# Fitting a minibinder to ribosomal protein uS3

How does a small helical protein hold a surface that is charged, oily and polar within a short distance? This site on small ribosomal subunit protein uS3, from the TACK group of archaea, presents a cluster of arginines, a helix carrying aromatic side chains, and a strand with backbone groups available for hydrogen bonding. A binder must make up for the water it displaces from the polar parts while fitting around the rest.

The target sequence: MSLDRERSKIKLFIERERKKILLDEWLDEELSNAGYAGVRVVSTPREALGTRIIIYALRPGLVIGRRGAKIKELAKKIEEVFNYKDVNISVYEVEEPELNPRIMAWQIERQLLRGIRYRRVGFWALNVIMNAGAAGVEIVISGKLRTVRSAFEKFTAGTVLKSGDIAKKLVESAKRPVLTKHGIIGVKVSIMKMSLDEYLMSRSMVKESEGGESSEESR

The starting minibinder, 69 residues long: DQFEFYRKYLEEGMRNFSRKIQIKNLESLLEELYEELEDIDDDEDREEKIKKINEFIEKAKKRLKELRQ

Folding the sequences together gives this model.
Amino acid sequence: MSLDRERSKIKLFIERERKKILLDEWLDEELSNAGYAGVRVVSTPREALGTRIIIYALRPGLVIGRRGAKIKELAKKIEEVFNYKDVNISVYEVEEPELNPRIMAWQIERQLLRGIRYRRVGFWALNVIMNAGAAGVEIVISGKLRTVRSAFEKFTAGTVLKSGDIAKKLVESAKRPVLTKHGIIGVKVSIMKMSLDEYLMSRSMVKESEGGESSEESR
Amino acid sequence: DQFEFYRKYLEEGMRNFSRKIQIKNLESLLEELYEELEDIDDDEDREEKIKKINEFIEKAKKRLKELRQ
């Protein structure tokens, strides 16, 4: 295998990931009012057929706009700024917003900007996330919370794995800076949606289903 | 509601954490509960809310005493 071929594949991957990161950051600002929750770029070998961009939001209607005018304008900007070809945008509603760390970090920001004290916001967010069925939650609120001195406080419930390959699969995190009158507050939300036991059980069921379905349904 | 969450949190919500973390969680909860007492609205449910908050405070203090020895 040629080293030049491998280096070319790595460069293309890095450029795609960098482009997606920049798009994600831009959409987060542009679609903040719609509750932007993420983007997925569907890459195909046949780029001449266009690029499909999937946007997740709390309120898809605010992304689409009247008669689709806003989403068409958005598609043009994405083509021009990020050099994608023939952008086709799909917008989906977030199915479980209370289990989405980006959405919950945004909700925490809203509460803090309303002047609600940070401990109340922290326990409120734990309540919302745990009632939605999370296996565990860790919320970190830091910065100048009530005084000129910086403070740091964690709000935790359930189980949140900290390290290892399983933690990377089961724990989703989001960070959000909050600009207040008194300074910057940092918010980090980490959610473990499924317990380790539930993950291992679901993986066992999928293996049995794939084995049975493969042997029968391929016919 | 938030009071049902406090009840669950005190009974089971921190069981999987270390003793040191449980102490920190209870200290943070106590500070919030005292602040809730200060913020209680003067409405028809005031006395019932005060009673519930005091019950949570006493449970949290008892749990802290047990954890600290």

All structures and binding outcomes here are computed rather than measured. Each design is compared with the parent sequence, meaning the best one so far.

## 1. p.Asp1Ser + p.Gln2Asn + p.Glu31Lys

What is the binding outcome of these three mutations?

Prediction: A reduction.

In the parent sequence, binder Asp1 grazes target Asn127, Gln2 hydrogen-bonds to target Asn127 and the Phe123 backbone, and Glu31 rests against target Arg119. The variant cannot be placed reliably. A shorter amide at position 2 or a positive charge beside arginine could be responsible, but their effects cannot be separated.

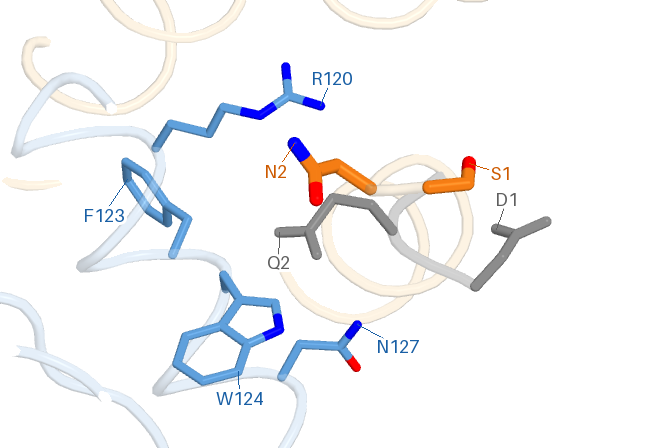
Mutations p.Gln2Asn and p.Asp1Ser on the parent pose, with old side chains gray, new ones orange, and target Arg120, Phe123, Trp124 and Asn127 blue. These views use one predicted model apiece and draw its polar contacts as dashes; some don't hold up in repeat predictions, and the text doesn't count them.

## 2. p.Gln2Ser + p.Glu35Trp + p.Glu36Gln

Is there any binding benefit from this combination?

Prediction: None. It is a major liability.

Binder Glu35 forms salt bridges with target Arg117 and Arg119, and binder Glu36 brushes Arg117. The variant removes both charges, shortens residue 2 and has no dependable pose. Lost charge pairing is a plausible cause, though no mutation is isolated.

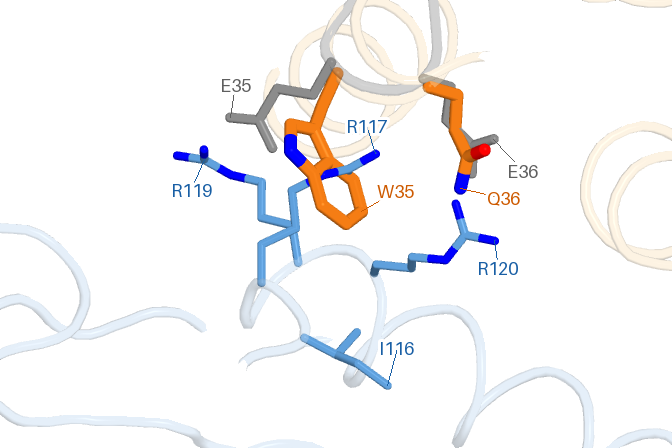
Mutations p.Glu35Trp and p.Glu36Gln on the parent pose, near target Ile116, Arg117, Arg119 and Arg120.

## 3. p.Glu35Ile

Would p.Glu35Ile compromise the binder's hold?

Prediction: Yes, probably severely.

Isoleucine offers hydrocarbon for packing but cannot replace the salt bridges to target Arg117 and Arg119. No convincing complex emerges, suggesting that this spot on the binder's second helix needs its carboxylate.

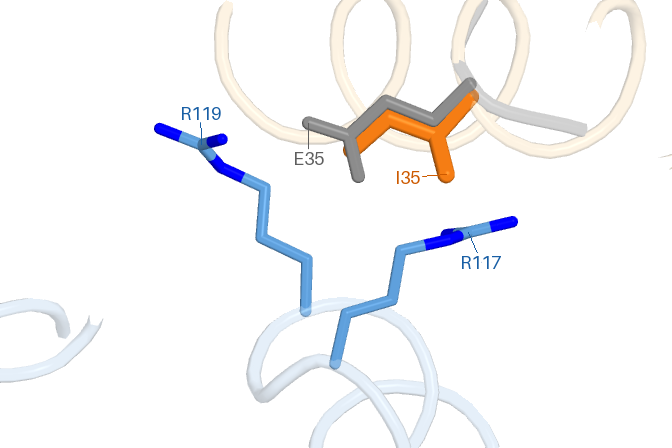
Mutation p.Glu35Ile on the parent pose, beside target Arg117 and Arg119.

## 4. p.Glu31His

Does p.Glu31His make the binder less sticky toward the target?

Prediction: No, it becomes stickier.

Both glutamate and histidine lie against target Arg119, so the contacts do not explain the gain. Histidine's flat ring may simply fit the arginine better. The mutation joins the parent sequence.

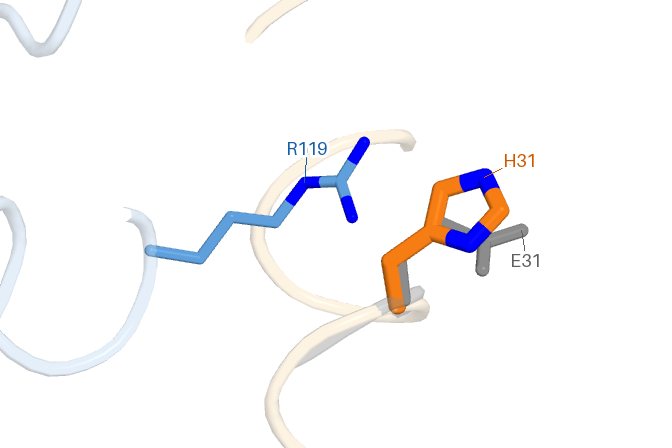
Mutation p.Glu31His beside target Arg119.

## 5. p.Lys20Glu

Is p.Lys20Glu affinity-enhancing, affinity-reducing or neutral?

Prediction: Strongly affinity-reducing.

Binder Lys20, in the second helix, has no lasting target contact, yet reversing its charge leaves the pose uncertain. Direct contacts cannot account for this. An effect on the binder's own structure is one possibility.

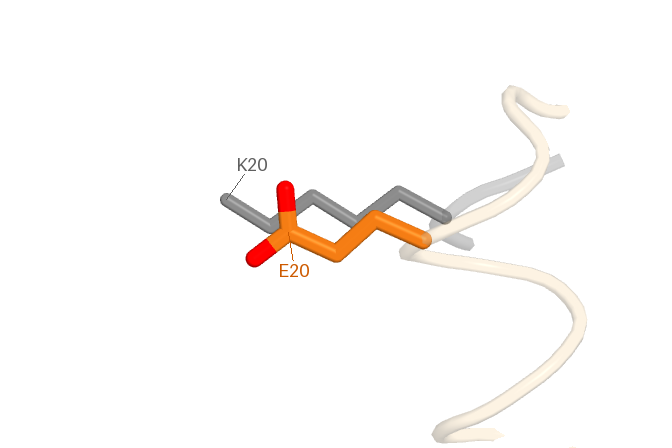
Mutation p.Lys20Glu, with no target residue close enough to draw.

## 6. p.Gln2Leu

Does p.Gln2Leu make the binder stick better?

Prediction: No, binding worsens.

From the binder's first helix, Gln2 hydrogen-bonds to target Asn127 and the Phe123 backbone. Leucine is similar in size but makes no steady contact, which suggests that the polar amide is what counts here.

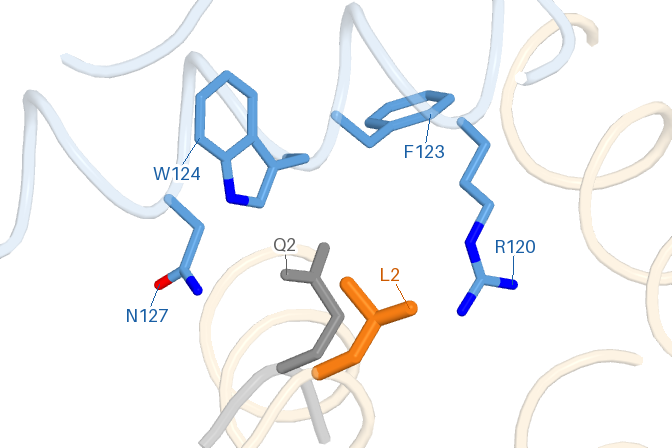
Mutation p.Gln2Leu near target Arg120, Phe123, Trp124 and Asn127.

## 7. p.Leu29Gly

What does p.Leu29Gly do to binding?

Prediction: It causes a large reduction.

Binder Leu29 nestles against target Phe123, and with glycine there the complex is no longer well defined. Removing the side chain probably sacrifices hydrophobic packing, and glycine's flexibility may also loosen the second helix.

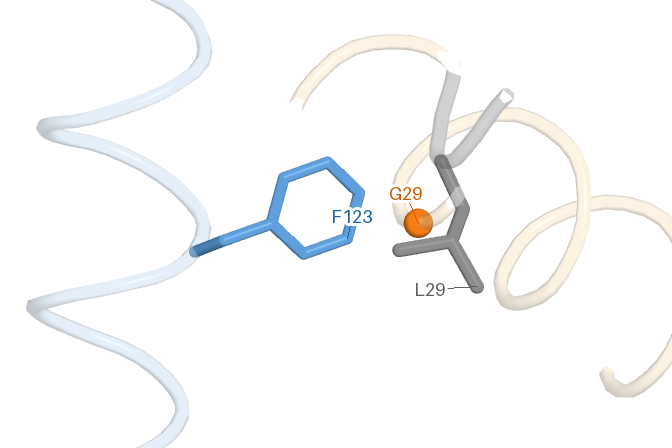
Mutation p.Leu29Gly on the parent pose, beside target Phe123.

## 8. p.Asn25Val + p.Leu29Ser + p.Glu35Asp

Does binding gain anything from this trio?

Prediction: Nothing. It suffers badly.

Three second-helix contacts are at stake: binder Asn25 hydrogen-bonds to target Thr156, Leu29 meets target Phe123, and Glu35 pairs with target Arg117. Valine lacks the amide, serine is small and polar, and aspartate has less reach. With no trustworthy pose, any of these could contribute.

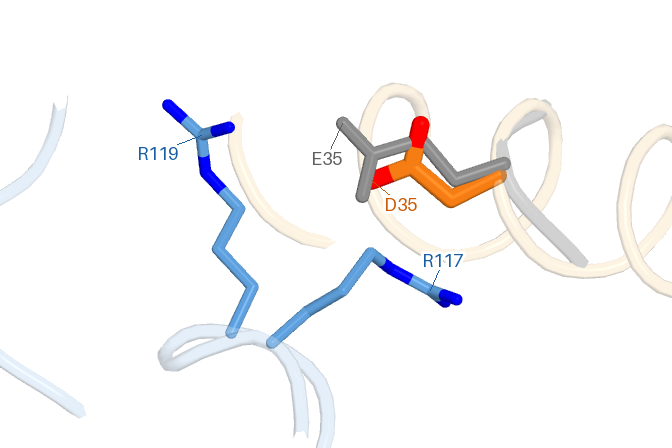
Mutation p.Glu35Asp on the parent pose, beside target Arg117 and Arg119.

## 9. p.Asp1Lys

Is p.Asp1Lys likely to loosen the binder's grip?

Prediction: Yes, it likely does.

The binder's terminal aspartate skims target Asn127 and Asn131, while lysine skims only Asn127. Such faint contacts explain little, though added positive charge may be unwelcome near an arginine-rich site.

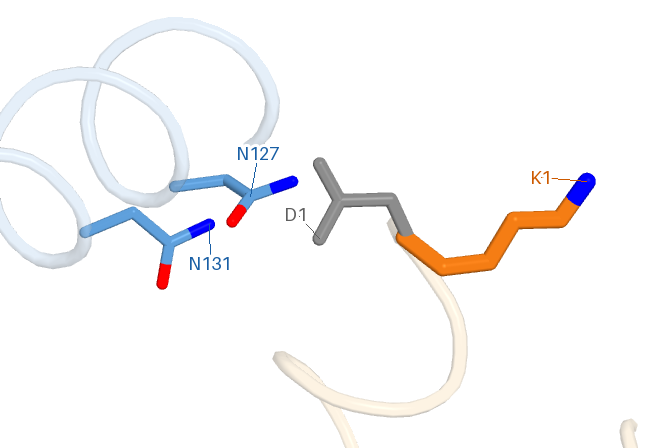
Mutation p.Asp1Lys near target Asn127 and Asn131.

## 10. p.Gly13Tyr

With p.Gly13Tyr, does the binder lose stickiness?

Prediction: No, it gains some.

This binder loop position keeps its backbone hydrogen bond to target Gly158, and the new ring packs against target Met130 and Ala157. That nonpolar contact appears to outweigh losses elsewhere: binder Gln2 lets go of target Asn127, and binder Phe17 of target Gly158. Tyr13 joins His31 in the parent sequence.

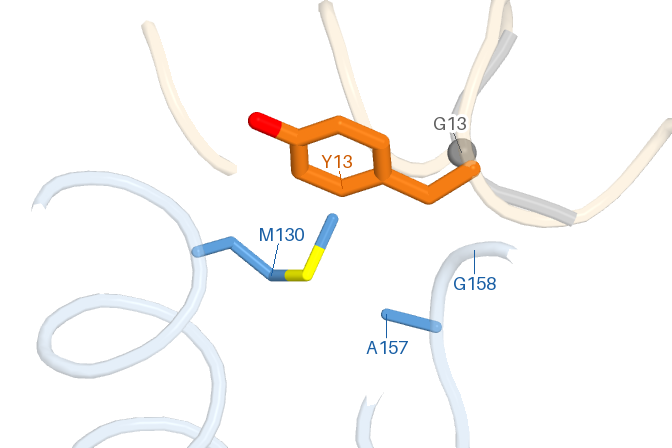
Mutation p.Gly13Tyr with target Met130, Ala157 and Gly158.

## 11. p.Ile21Asp

Does p.Ile21Asp raise affinity, lower it or leave it alone?

Prediction: It lowers affinity.

In the binder's second helix, Ile21 only just reaches target Thr156. Aspartate instead contacts target Ala157 and hydrogen-bonds to the Gly158 backbone, and the pose shifts. Binder Phe5 trades target Leu126 and Asn127 for Arg120 and Trp124, binder Tyr6 meets Arg120, and binder Tyr9 loses its bond to the target Thr156 backbone. In this sequence, the exchange seems to cost more than it returns.

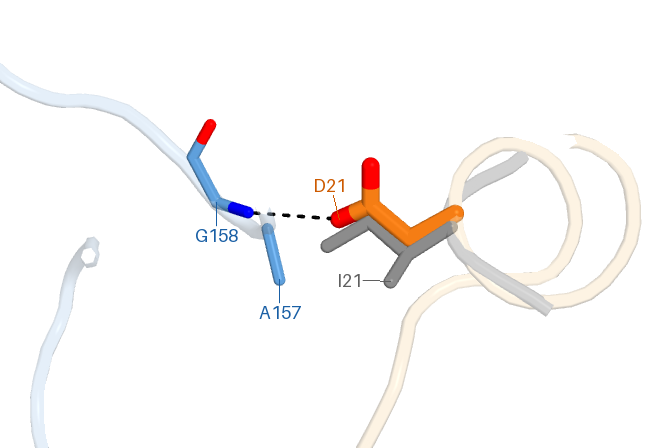
Mutation p.Ile21Asp near target Ala157 and Gly158, with the parent binder laid onto the new pose.

## 12. p.Glu35Gly

Does p.Glu35Gly help the binder stick?

Prediction: No, binding is far worse.

Glycine cannot form the salt bridges to target Arg117 and Arg119, and no reliable pose is found. Since bulky isoleucine fares similarly, the missing charge is the simplest shared explanation.

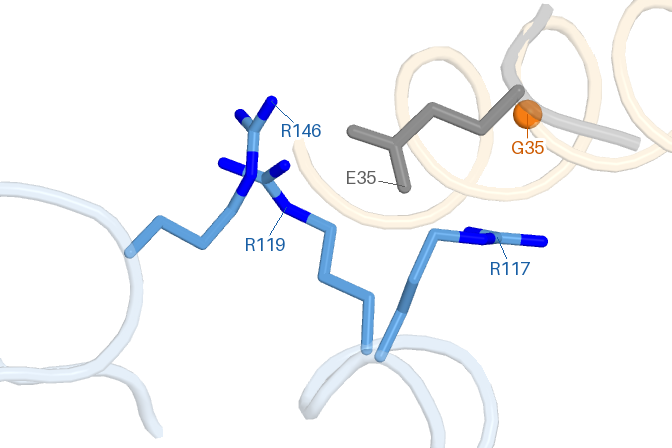
Mutation p.Glu35Gly on the parent pose, near target Arg117, Arg119 and Arg146.

## 13. p.Tyr13Gly + p.Phe17Tyr + p.His31Glu

How does binding respond to these three mutations?

Prediction: No meaningful shift.

Binder residue 13 gives up its packing and backbone bond, while loop residue Tyr17 adds hydrogen bonds to the backbone of target Ala157 and Gly158. Binder Glu31 forms a salt bridge with target Arg119 in place of histidine's hydrogen bond. Elsewhere, binder Gln2 regains target Asn127, and binder Asn16 loses target Thr159. Gains and losses may cancel, and the parent sequence stays.

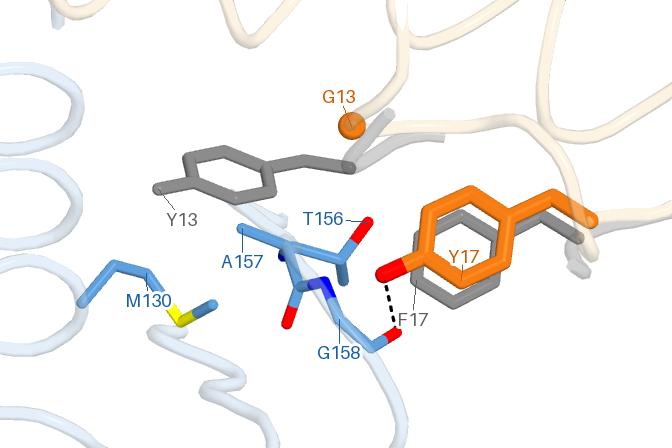
Mutations p.Phe17Tyr and p.Tyr13Gly with target Met130, Thr156, Ala157 and Gly158.

## 14. p.Asp41Glu

Any binding benefit from p.Asp41Glu?

Prediction: No benefit, no harm.

Neither acid at this binder loop position engages the target steadily. The hydrogen bond from binder Asn16 to target Thr159 disappears, apparently at little cost. The mutation is not carried forward.

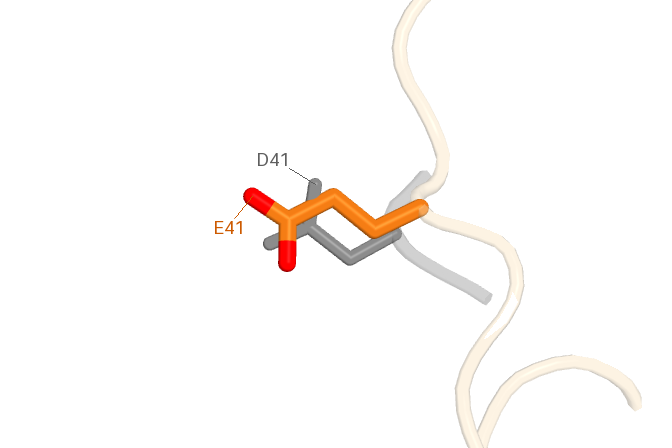
Mutation p.Asp41Glu, with no target residue near enough to show.

## 15. p.Tyr13Gly + p.Arg15Lys + p.Ile21Asp

Would this combination compromise the binder's hold?

Prediction: Unlikely. The hold probably tightens.

Binder Asp21 meets target Ala157 and the Gly158 backbone, and the pose shifts with the same first-helix exchanges as in design 11. Binder residue 13 leaves target Met130, Ala157 and Gly158 and merely brushes Asn127. Neither arginine nor lysine at binder position 15 makes steady contact.

Asp21 alone weakens predicted binding, so its context matters. Glycine may let the loop accommodate the shifted pose, but its effect cannot be separated from that of Lys15. All three mutations are kept.

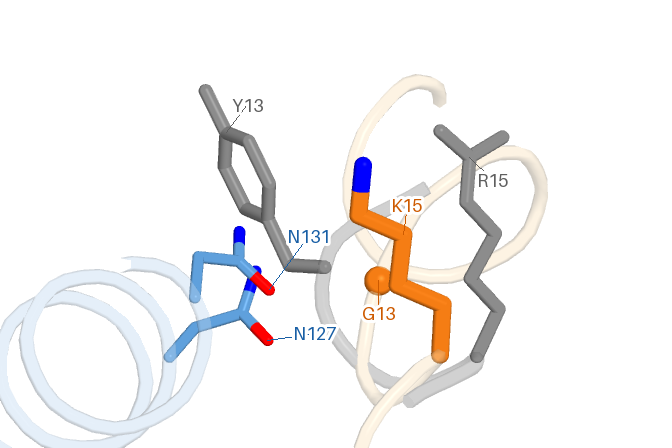
Mutations p.Tyr13Gly and p.Arg15Lys near target Asn127 and Asn131, with the parent binder laid onto the new pose.

## The best design

Design 15 ranks highest, with a confidently modelled interface and far better predicted binding than the start. Position 13 is glycine again, so the net change is p.Arg15Lys + p.Ile21Asp + p.Glu31His.

Its sequence: DQFEFYRKYLEEGMKNFSRKDQIKNLESLLHELYEELEDIDDDEDREEKIKKINEFIEKAKKRLKELRQ

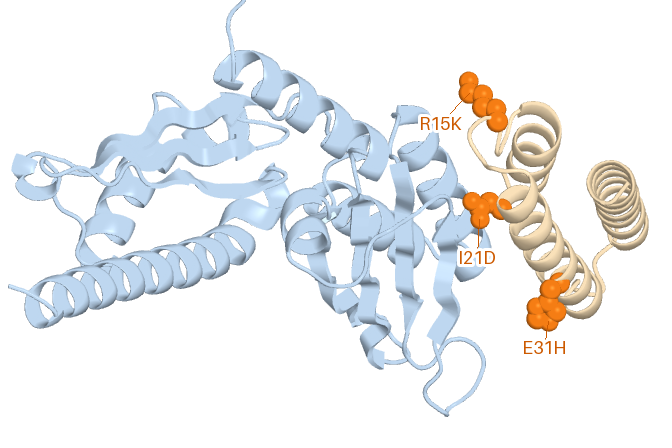
The whole final complex, with the target pale blue, the binder pale orange, and the changed side chains of Lys15, Asp21 and His31 as orange spheres.

## What this target wants from a binder

The predictions favor an acidic helix face opposite the arginines. In the final model, binder Glu32, Glu35, Glu36 and Asp39 share salt bridges across target Arg117, Arg119, Arg120 and Arg146, with the strongest evidence for Glu35. Acid is not preferred everywhere: as a single mutation, histidine outperforms glutamate at binder position 31.

They also favor hydrophobic cover for target Phe123, supplied by binder Leu29, Phe5 and Tyr9, while binder Phe17 covers target Leu126 and Met130. Along the target's strand and adjoining loop, polar binder residues Asp21, Lys24 and Asn25 provide hydrogen bonds, although Asp21 is favored only alongside Gly13 and Lys15.

Designs made before the pose shift argue against removing the charge at binder position 35, stripping away the Leu29 side chain, reversing the charge of Lys20 or Asp1, or replacing Gln2 with leucine.